User: The target is a bacterial PIN-like protein of the DUF5615 family, and the binder is a nanobody.

Target sequence: MNILLDMNISPEWVLWFRQAGFNCRHWSDVGMPSAKDADILSWALSNQYVVVTHDLDFGAILAATAAHAPSVIQIRMSRYLPEDAVAQRMNGYHHKYSDMLDKGALITIDETSHKVRMLPIHRQ

Starting nanobody: QVQLQESGGGLVQPGGSLRLSCAASGRIPSNNVMSWFRQAPGKEREFVATATSILGNTFYADSVQGRFTVSRDNAKNTVYLQMNSLKPEDTAVYYCAIEGLDSGGRLKTYWGQGTQVTVSS

Predicted complex (target, then binder):
């Protein structure tokens, strides 16, 4: 799984995802820091990356455009969990949901739970 | 700043074994990823294997899976590549790399100078 980290995630997370066995890039190494969320999603689609972000706007864009890809993982509580624990949970999600992530999914991760929705999603 | 020195390369017959070492020195961040890459003449540099500092995971290119073993000694900041069942297509310059955060919080990758591995009759 190829992981693209949004600007609102620390570059240190690249190392934690690599520790867990993921190929990982941070947007600051890919494009303009001022890039819009839609531009980040477009790049991730073209390059077959899963976007990881703290930002809820990615889900809203996927819903508004009825997009089938890229997959997005929204992390809403990184400040409550160590980065190594998040990376290990991500490895678990990859094992469990690999087919869904290949086809297009939105995963939202909270402190104690997660939700998985197959793309396209239908709300605004 | 991090410096890397590879060693252990040489000439070996097909089916033989070699063990490469890469010693890191300087300011070595505790969270790091050490990797082996190789480059044959006229080809692009390719990934071989990775060993991670904290979780202790190892990852391999398909072409070396089952034949090569990567390991590390964190106390010595050294990564090893045990290469068994060597084939002529394994002939390349082998490079060590380390990735980690510098003192400014930026991701940096440092490369060694490489060590030649030659597999021929």
């Amino acid at each position: 799984m190829n992981i693209l980290l949004d600007m609102n995630i620390s570059p240190e997370w690249v190392l934690w995802f690599r520790q867990a066995g993921f190929n990982c890039r941070h947007w600051s190494d890919v494009g303009m820091p001022s890039a819009k969320d839609a531009d980040i999603l477009s790049w991730a689609l073209s390059n077959q990356y899963v976007v990881v972000t703290h930002d809820l706007d990615f889900g809203a864009i996927l819903a508004a455009t009825a997009a089938h890809a890229p997959s997005v993982i929204q992390i809403r509580m990184s400040r409550y969990l160590p980065e190594d624990a998040v990376a290990q949970r991500m490895n678990g999600y990859h094992h469990k949901y690999s087919d869904m992530l290949d086809k297009g999914a939105l995963i939202t991760i909270d402190e104690t739970s997660h939700k998985v929705r197959m793309l396209p999603i239908h709300r605004q | 700043q991090v410096q890397l020195q590879e060693s252990g390369g040489g000439l070996v017959q097909p089916g033989g074994s070699l063990r490469l070492s890469c010693a890191a020195s300087g300011r070595i961040p505790s969270n790091n990823v050490m990797s082996w890459f190789r480059q044959a003449p006229g080809k692009e540099r390719e990934f071989v294997a990775t060993a991670t500092s904290i979780l202790g995971n190892t990852f391999y290119a398909d072409s070396v899976q089952g034949r090569f073993t990567v390991s590390r000694d964190n106390a010595k900041n050294t990564v090893y590549l045990q290469m068994n069942s060597l084939k002529p297509e394994d002939t390349a310059v082998y490079y060590c790399a380390i990735e980690g955060l510098d003192s400014g919080g930026r991701l940096k990758t440092y490369w060694g100078q490489g060590t030649q591995v030659t597999v021929s009759s």

Where is the site?

Advisor: It is mostly helical, covering target residues P11, E12, V14, L15, W16, R18, Q19, A20, D29, D84, A87 and Q88, plus G21 in a loop. Numbering runs sequentially along each chain, without an antibody scheme. Every structure and outcome here reflects a computed view of the interface rather than a laboratory measurement.

User: How does the nanobody fare with F59->H in CDR2?

Advisor: The edit is predicted to be tolerated, without a gain. Phenylalanine rests against target A20 and G21, while histidine finds no steady partner, suggesting that this contact contributes little. The starting sequence remains the working design, against which a candidate is compared.

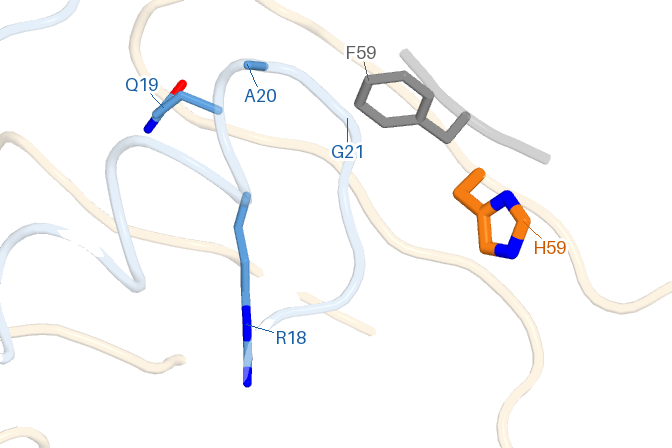
F59->H, with the old side chain gray, the new one orange, and target R18, Q19, A20 and G21 blue. Throughout, dashed lines are the polar contacts of just the one model drawn; the discussion ignores those that don't recur across predictions.

User: What about L55->Y + E99->D, in CDR2 and CDR3?

Advisor: This is a better predicted binder and becomes the working design. Leucine meets only target Q19, whereas the larger tyrosine also reaches W16, A20 and D84, hydrogen bonding to the D84 backbone. The shorter aspartate keeps the salt bridge to target R18 but gives up packing against it and L15. Neither edit is isolated here.

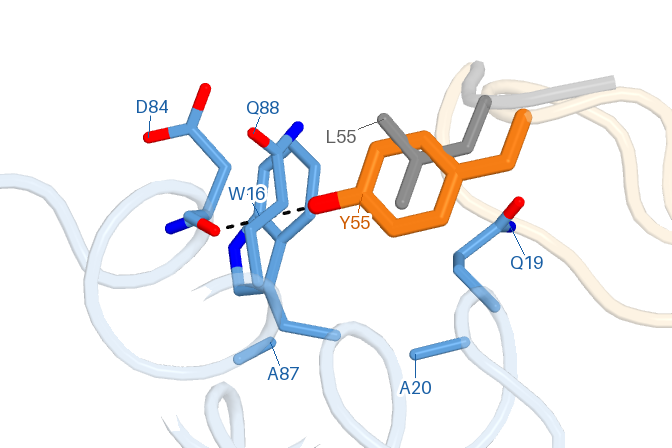
L55->Y beside target W16, Q19, A20 and D84.

User: And Y55->R?

Advisor: That is a large predicted loss. The nanobody can no longer be placed reliably. Flexible, charged arginine may be a poor substitute for the ring, even with acidic target D84 nearby.

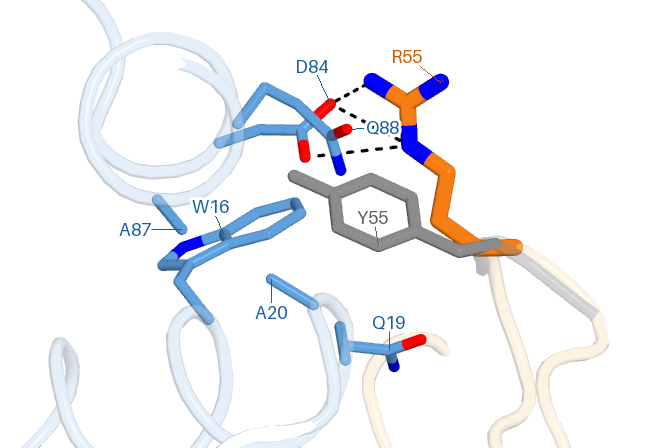
Y55->R with target W16, Q19, A20 and D84.

User: What does N31->L + S35->D + I54->V do?

Advisor: It is predicted to be advantageous, and all three edits join the working design. In CDR1, leucine trades asparagine's hydrogen bond to target Q19 for broader packing across E12, L15, W16 and Q19. Aspartate forms a salt bridge to target R18 where serine has no steady contact. In CDR2, valine keeps isoleucine's contacts with target W16 and Q19, while binder T52 and S53 each lose a hydrogen bond to Q19. The credit belongs to the set.

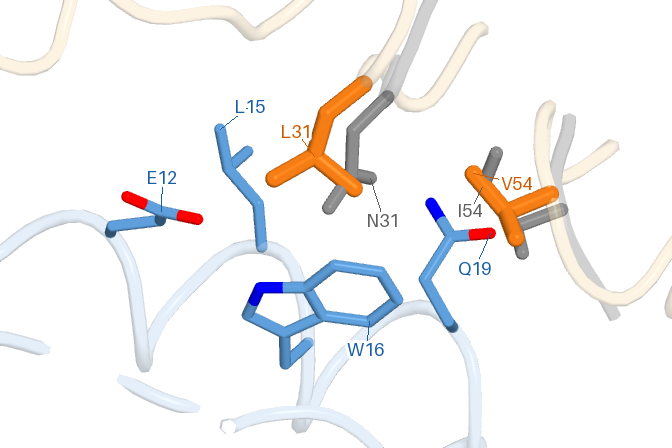
N31->L + I54->V against target E12, L15, W16 and Q19.

User: How about L31->Q?

Advisor: This candidate is a far poorer predicted binder, with no dependable pose. Polar glutamine probably suits the surface around target L15 and W16 less well than leucine. Since the original asparagine does dock, shape may matter too.

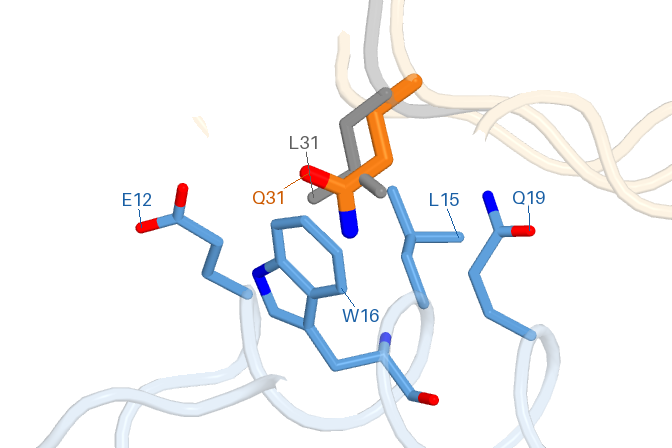
L31->Q near target E12, L15, W16 and Q19.

User: And D99->V?

Advisor: Predicted binding is about unchanged, so the working design keeps D99. Valine exchanges the salt bridge to target R18 for contact with L15, and binder Y55 loses hydrogen bonds to target Q19 and D84. Binder T50 gains one to R18, which may help compensate.

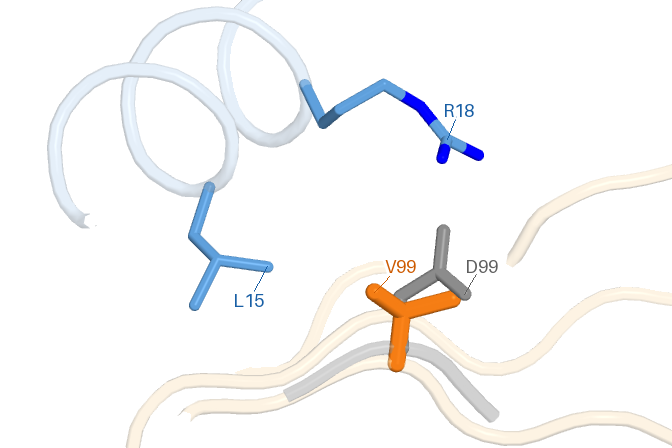
D99->V with target L15 and R18.

User: What happens with S53->I in CDR2?

Advisor: It is predicted to be tolerated, but is not carried forward. Both residues hydrogen bond to target Q19 through their backbone, which may explain the tolerance. Binder Y55 does lose its packing against target W16 and A20, and its hydrogen bond to Q19.

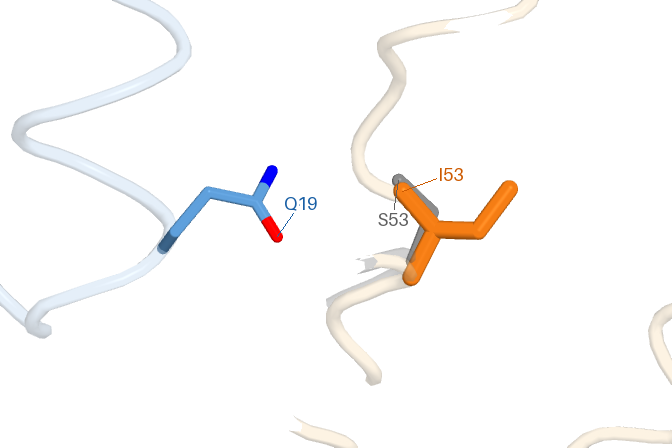
S53->I beside target Q19.

User: What about T52->Y + V54->H + L107->Y?

Advisor: The predicted loss is large, and no trustworthy pose emerges. In the working design, T52 and V54 lie against target Q19, V54 also meets W16, and CDR3's L107 covers target P11, V14 and L15. Three bulky rings might crowd these surfaces, though none can be blamed individually.

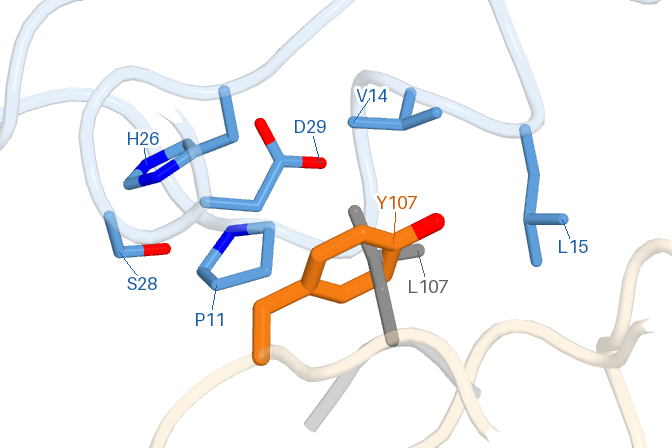
L107->Y near target P11, V14, L15 and D29.

User: How does G100->M in CDR3 fare?

Advisor: It brings a predicted gain and enters the working design. Methionine, like glycine, only grazes target L15, and binder L107 loses contact with target P11. The contacts do not explain the improvement.

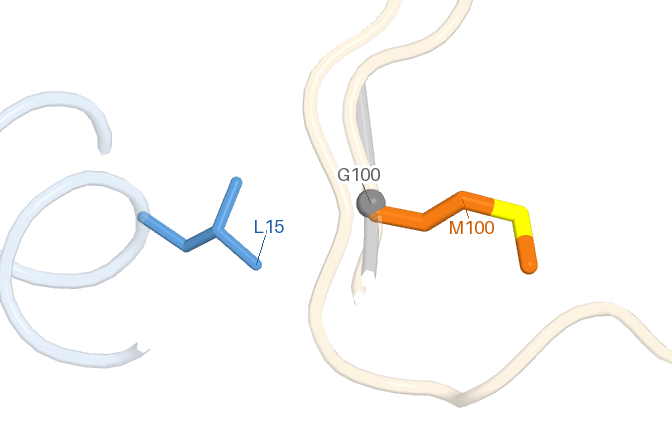
G100->M beside target L15.

User: And S53->D + V54->Y + M100->L?

Advisor: Together they are predicted to be damaging. Aspartate hydrogen bonds to target Q19 in place of serine's backbone bond, tyrosine keeps valine's partners, and leucine still just brushes target L15. Binder T52 gains a hydrogen bond to Q19, while binder Y55 loses target A20. These modest shifts identify no clear cause.

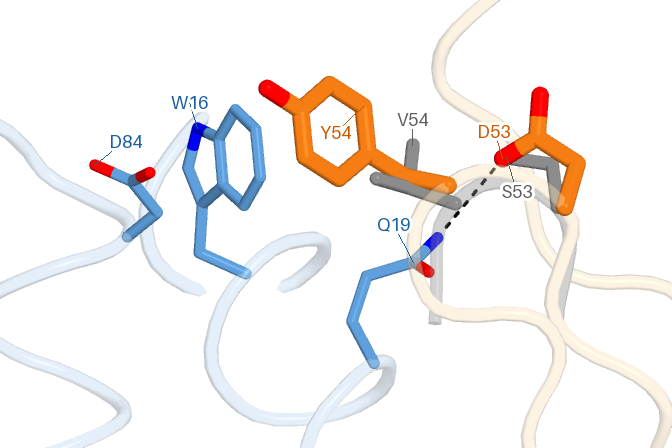
S53->D + V54->Y with target W16, Q19 and D84.

User: What does Y55->G do?

Advisor: It makes a poorer predicted binder. In the working design, tyrosine spans target W16, Q19, A20, D84 and Q88, with hydrogen bonds to Q19 and D84. Glycine holds none of these steadily, and binder F59 picking up target A20 apparently cannot make up the difference.

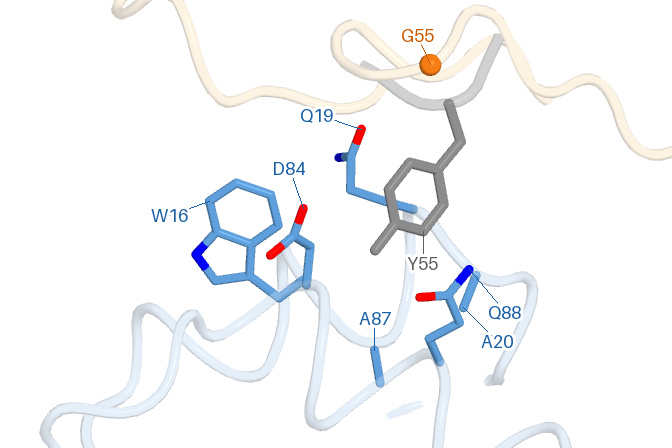
Y55->G facing target W16, Q19, A20, D84 and Q88.

User: How about Y55->P + D99->L?

Advisor: This pair is a predicted loss. Proline loses tyrosine's contacts, while leucine swaps the salt bridge to target R18 for contact with L15, and binder T50 bonds to R18. Binder L31, N32 and S53 all lose interactions with target Q19. Since valine is tolerated at 99, proline is the likelier cause.

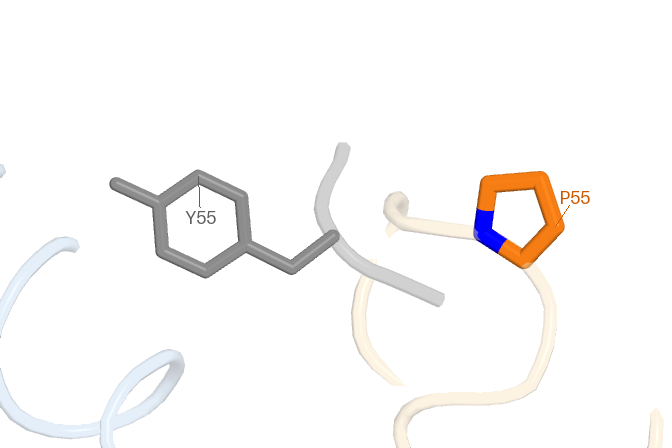
Y55->P, with the old binder laid onto the new pose and no target residue close enough to draw.

User: And L31->R + T52->Q + L107->T?

Advisor: The candidate is a much poorer predicted binder, and its placement is uncertain. Both leucines contact target L15 in the working design, so polar replacements plausibly remove useful hydrophobic cover. The effect of lengthening binder residue 52, beside target Q19, cannot be separated out.

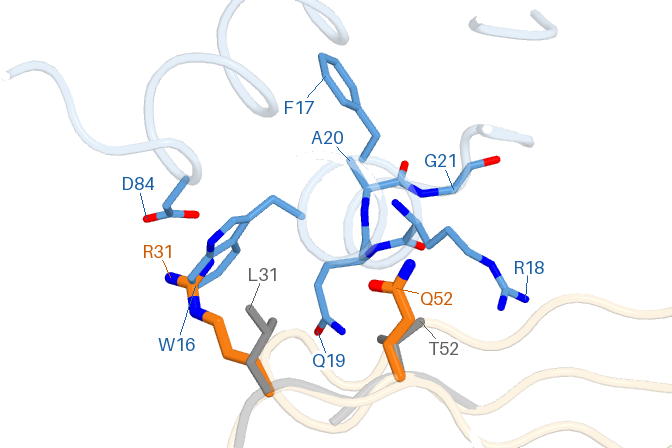
L31->R + T52->Q, laid onto the earlier design's pose, near target W16, R18 and Q19.

User: What about L31->I?

Advisor: The edit is predicted to be damaging. Isoleucine retains target L15, W16 and Q19 but misses E12. Both side chains are hydrophobic and equal in size, so branching closer to the backbone seems to fit less well.

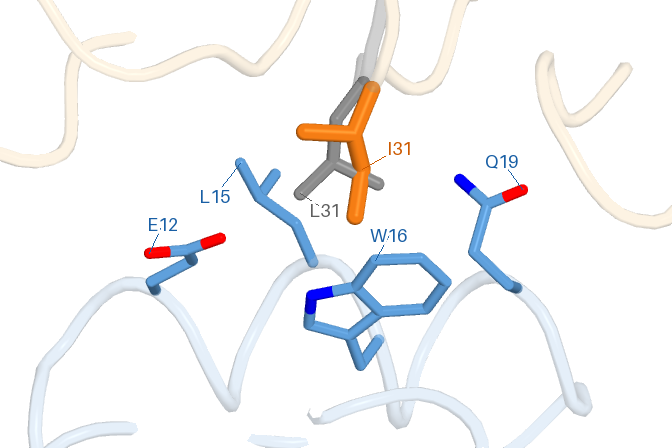
L31->I against target E12, L15, W16 and Q19.

User: What comes of V54->I + Y55->G?

Advisor: A predicted loss results. Isoleucine makes valine's contacts with target W16 and Q19, but glycine forfeits tyrosine's, and binder S53 loses its backbone bond to Q19. Given the result for Y55->G alone, the missing ring is probably responsible.

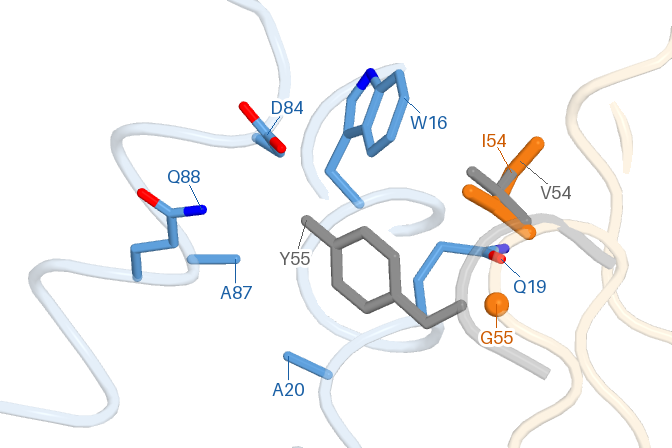
V54->I + Y55->G with target W16, Q19, A20 and D84.

User: And D35->Y + D99->G?

Advisor: These are predicted to be severely damaging. Both salt bridges to target R18 disappear: tyrosine offers a hydrogen bond instead, and glycine merely skims target L15. Binder V33 also loses contact with R18. With D99->V tolerated, this suggests that R18 needs at least one acidic partner, although tyrosine's bulk or glycine's flexibility could contribute.

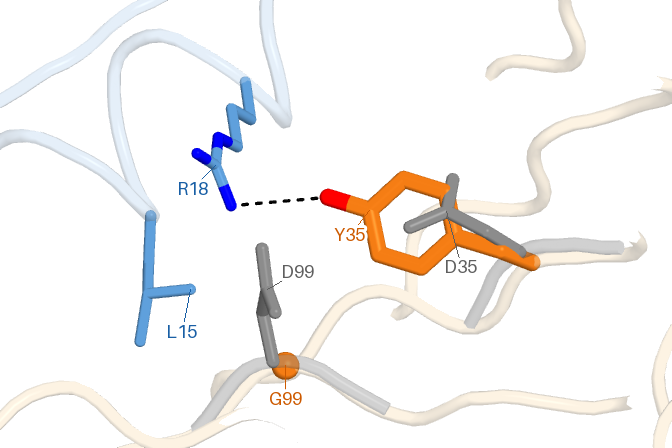
D35->Y + D99->G beside target L15 and R18.

User: How does L31->N + Y55->L fare?

Advisor: Restoring these starting residues gives a poorer predicted binder. Asparagine touches target L15 and W16 but loses E12, and leucine retains only Q19 among tyrosine's partners. Binder N31, T52 and S53 gain hydrogen bonds to target Q19, which apparently do not repay the lost coverage.

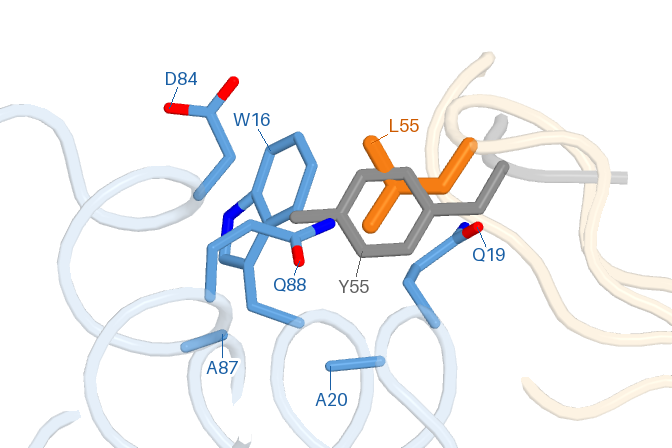
Y55->L near target W16, Q19, A20 and D84.

User: What about L31->F + D99->E?

Advisor: That is a large predicted loss, leaving no reliable pose to inspect. Glutamate bridges to target R18 in the starting design, as aspartate does now, so suspicion falls more on phenylalanine. Its ring may be too bulky for leucine's place against target L15 and W16.

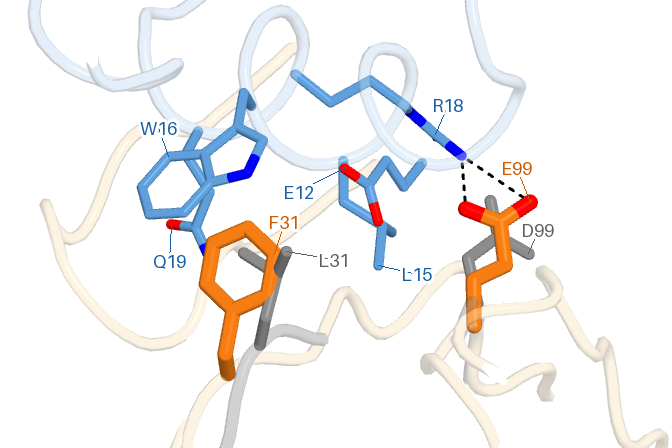
L31->F + D99->E with target E12, L15, W16, R18 and Q19.

User: Which design comes out best overall?

Advisor: The working design carrying L31, D35, V54, Y55, D99 and M100 does. It is a far better predicted binder than the start, with a confidently modelled interface.

Final nanobody: QVQLQESGGGLVQPGGSLRLSCAASGRIPSLNVMDWFRQAPGKEREFVATATSVYGNTFYADSVQGRFTVSRDNAKNTVYLQMNSLKPEDTAVYYCAIDMLDSGGRLKTYWGQGTQVTVSS

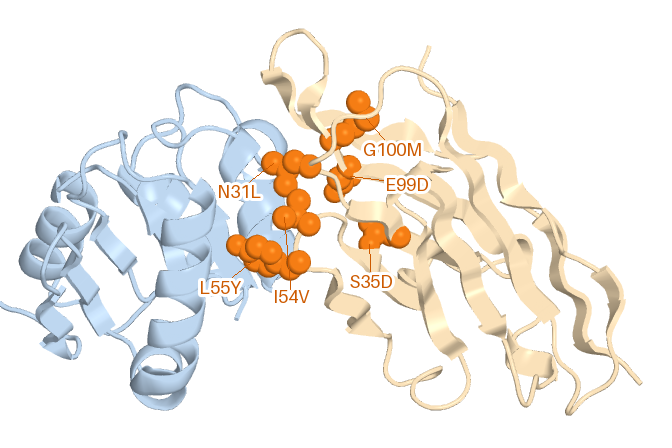
The final complex, with the target pale blue, the binder pale orange, and side chains that differ from the start as orange spheres.

User: So what does this target want from a binder?

Advisor: The predictions favor well-fitted hydrophobic cover over target L15 and W16. Leucine is the best residue tried at binder position 31, with binder L101 and L107 also covering L15, and valine or isoleucine at 54 meeting W16. At binder position 55 they favor tyrosine, whose ring and hydrogen bonds link target Q19 to the D84 region.

They also favor acidic side chains facing target R18, supplied by binder D35 and D99, though 99 accepts valine while D35 is present. Target Q19 is held by backbone hydrogen bonds from binder positions 32, 53, 54 and 55, so loop shape probably matters. Methionine is preferred to glycine at binder position 100 for unclear reasons, and positions 53 and 59 show some latitude.

On the binder, the predictions argue against polar or differently shaped residues at 31, replacing Y55, removing both acids, and combining bulky or polar substitutions at 52 and 107 with other interface edits.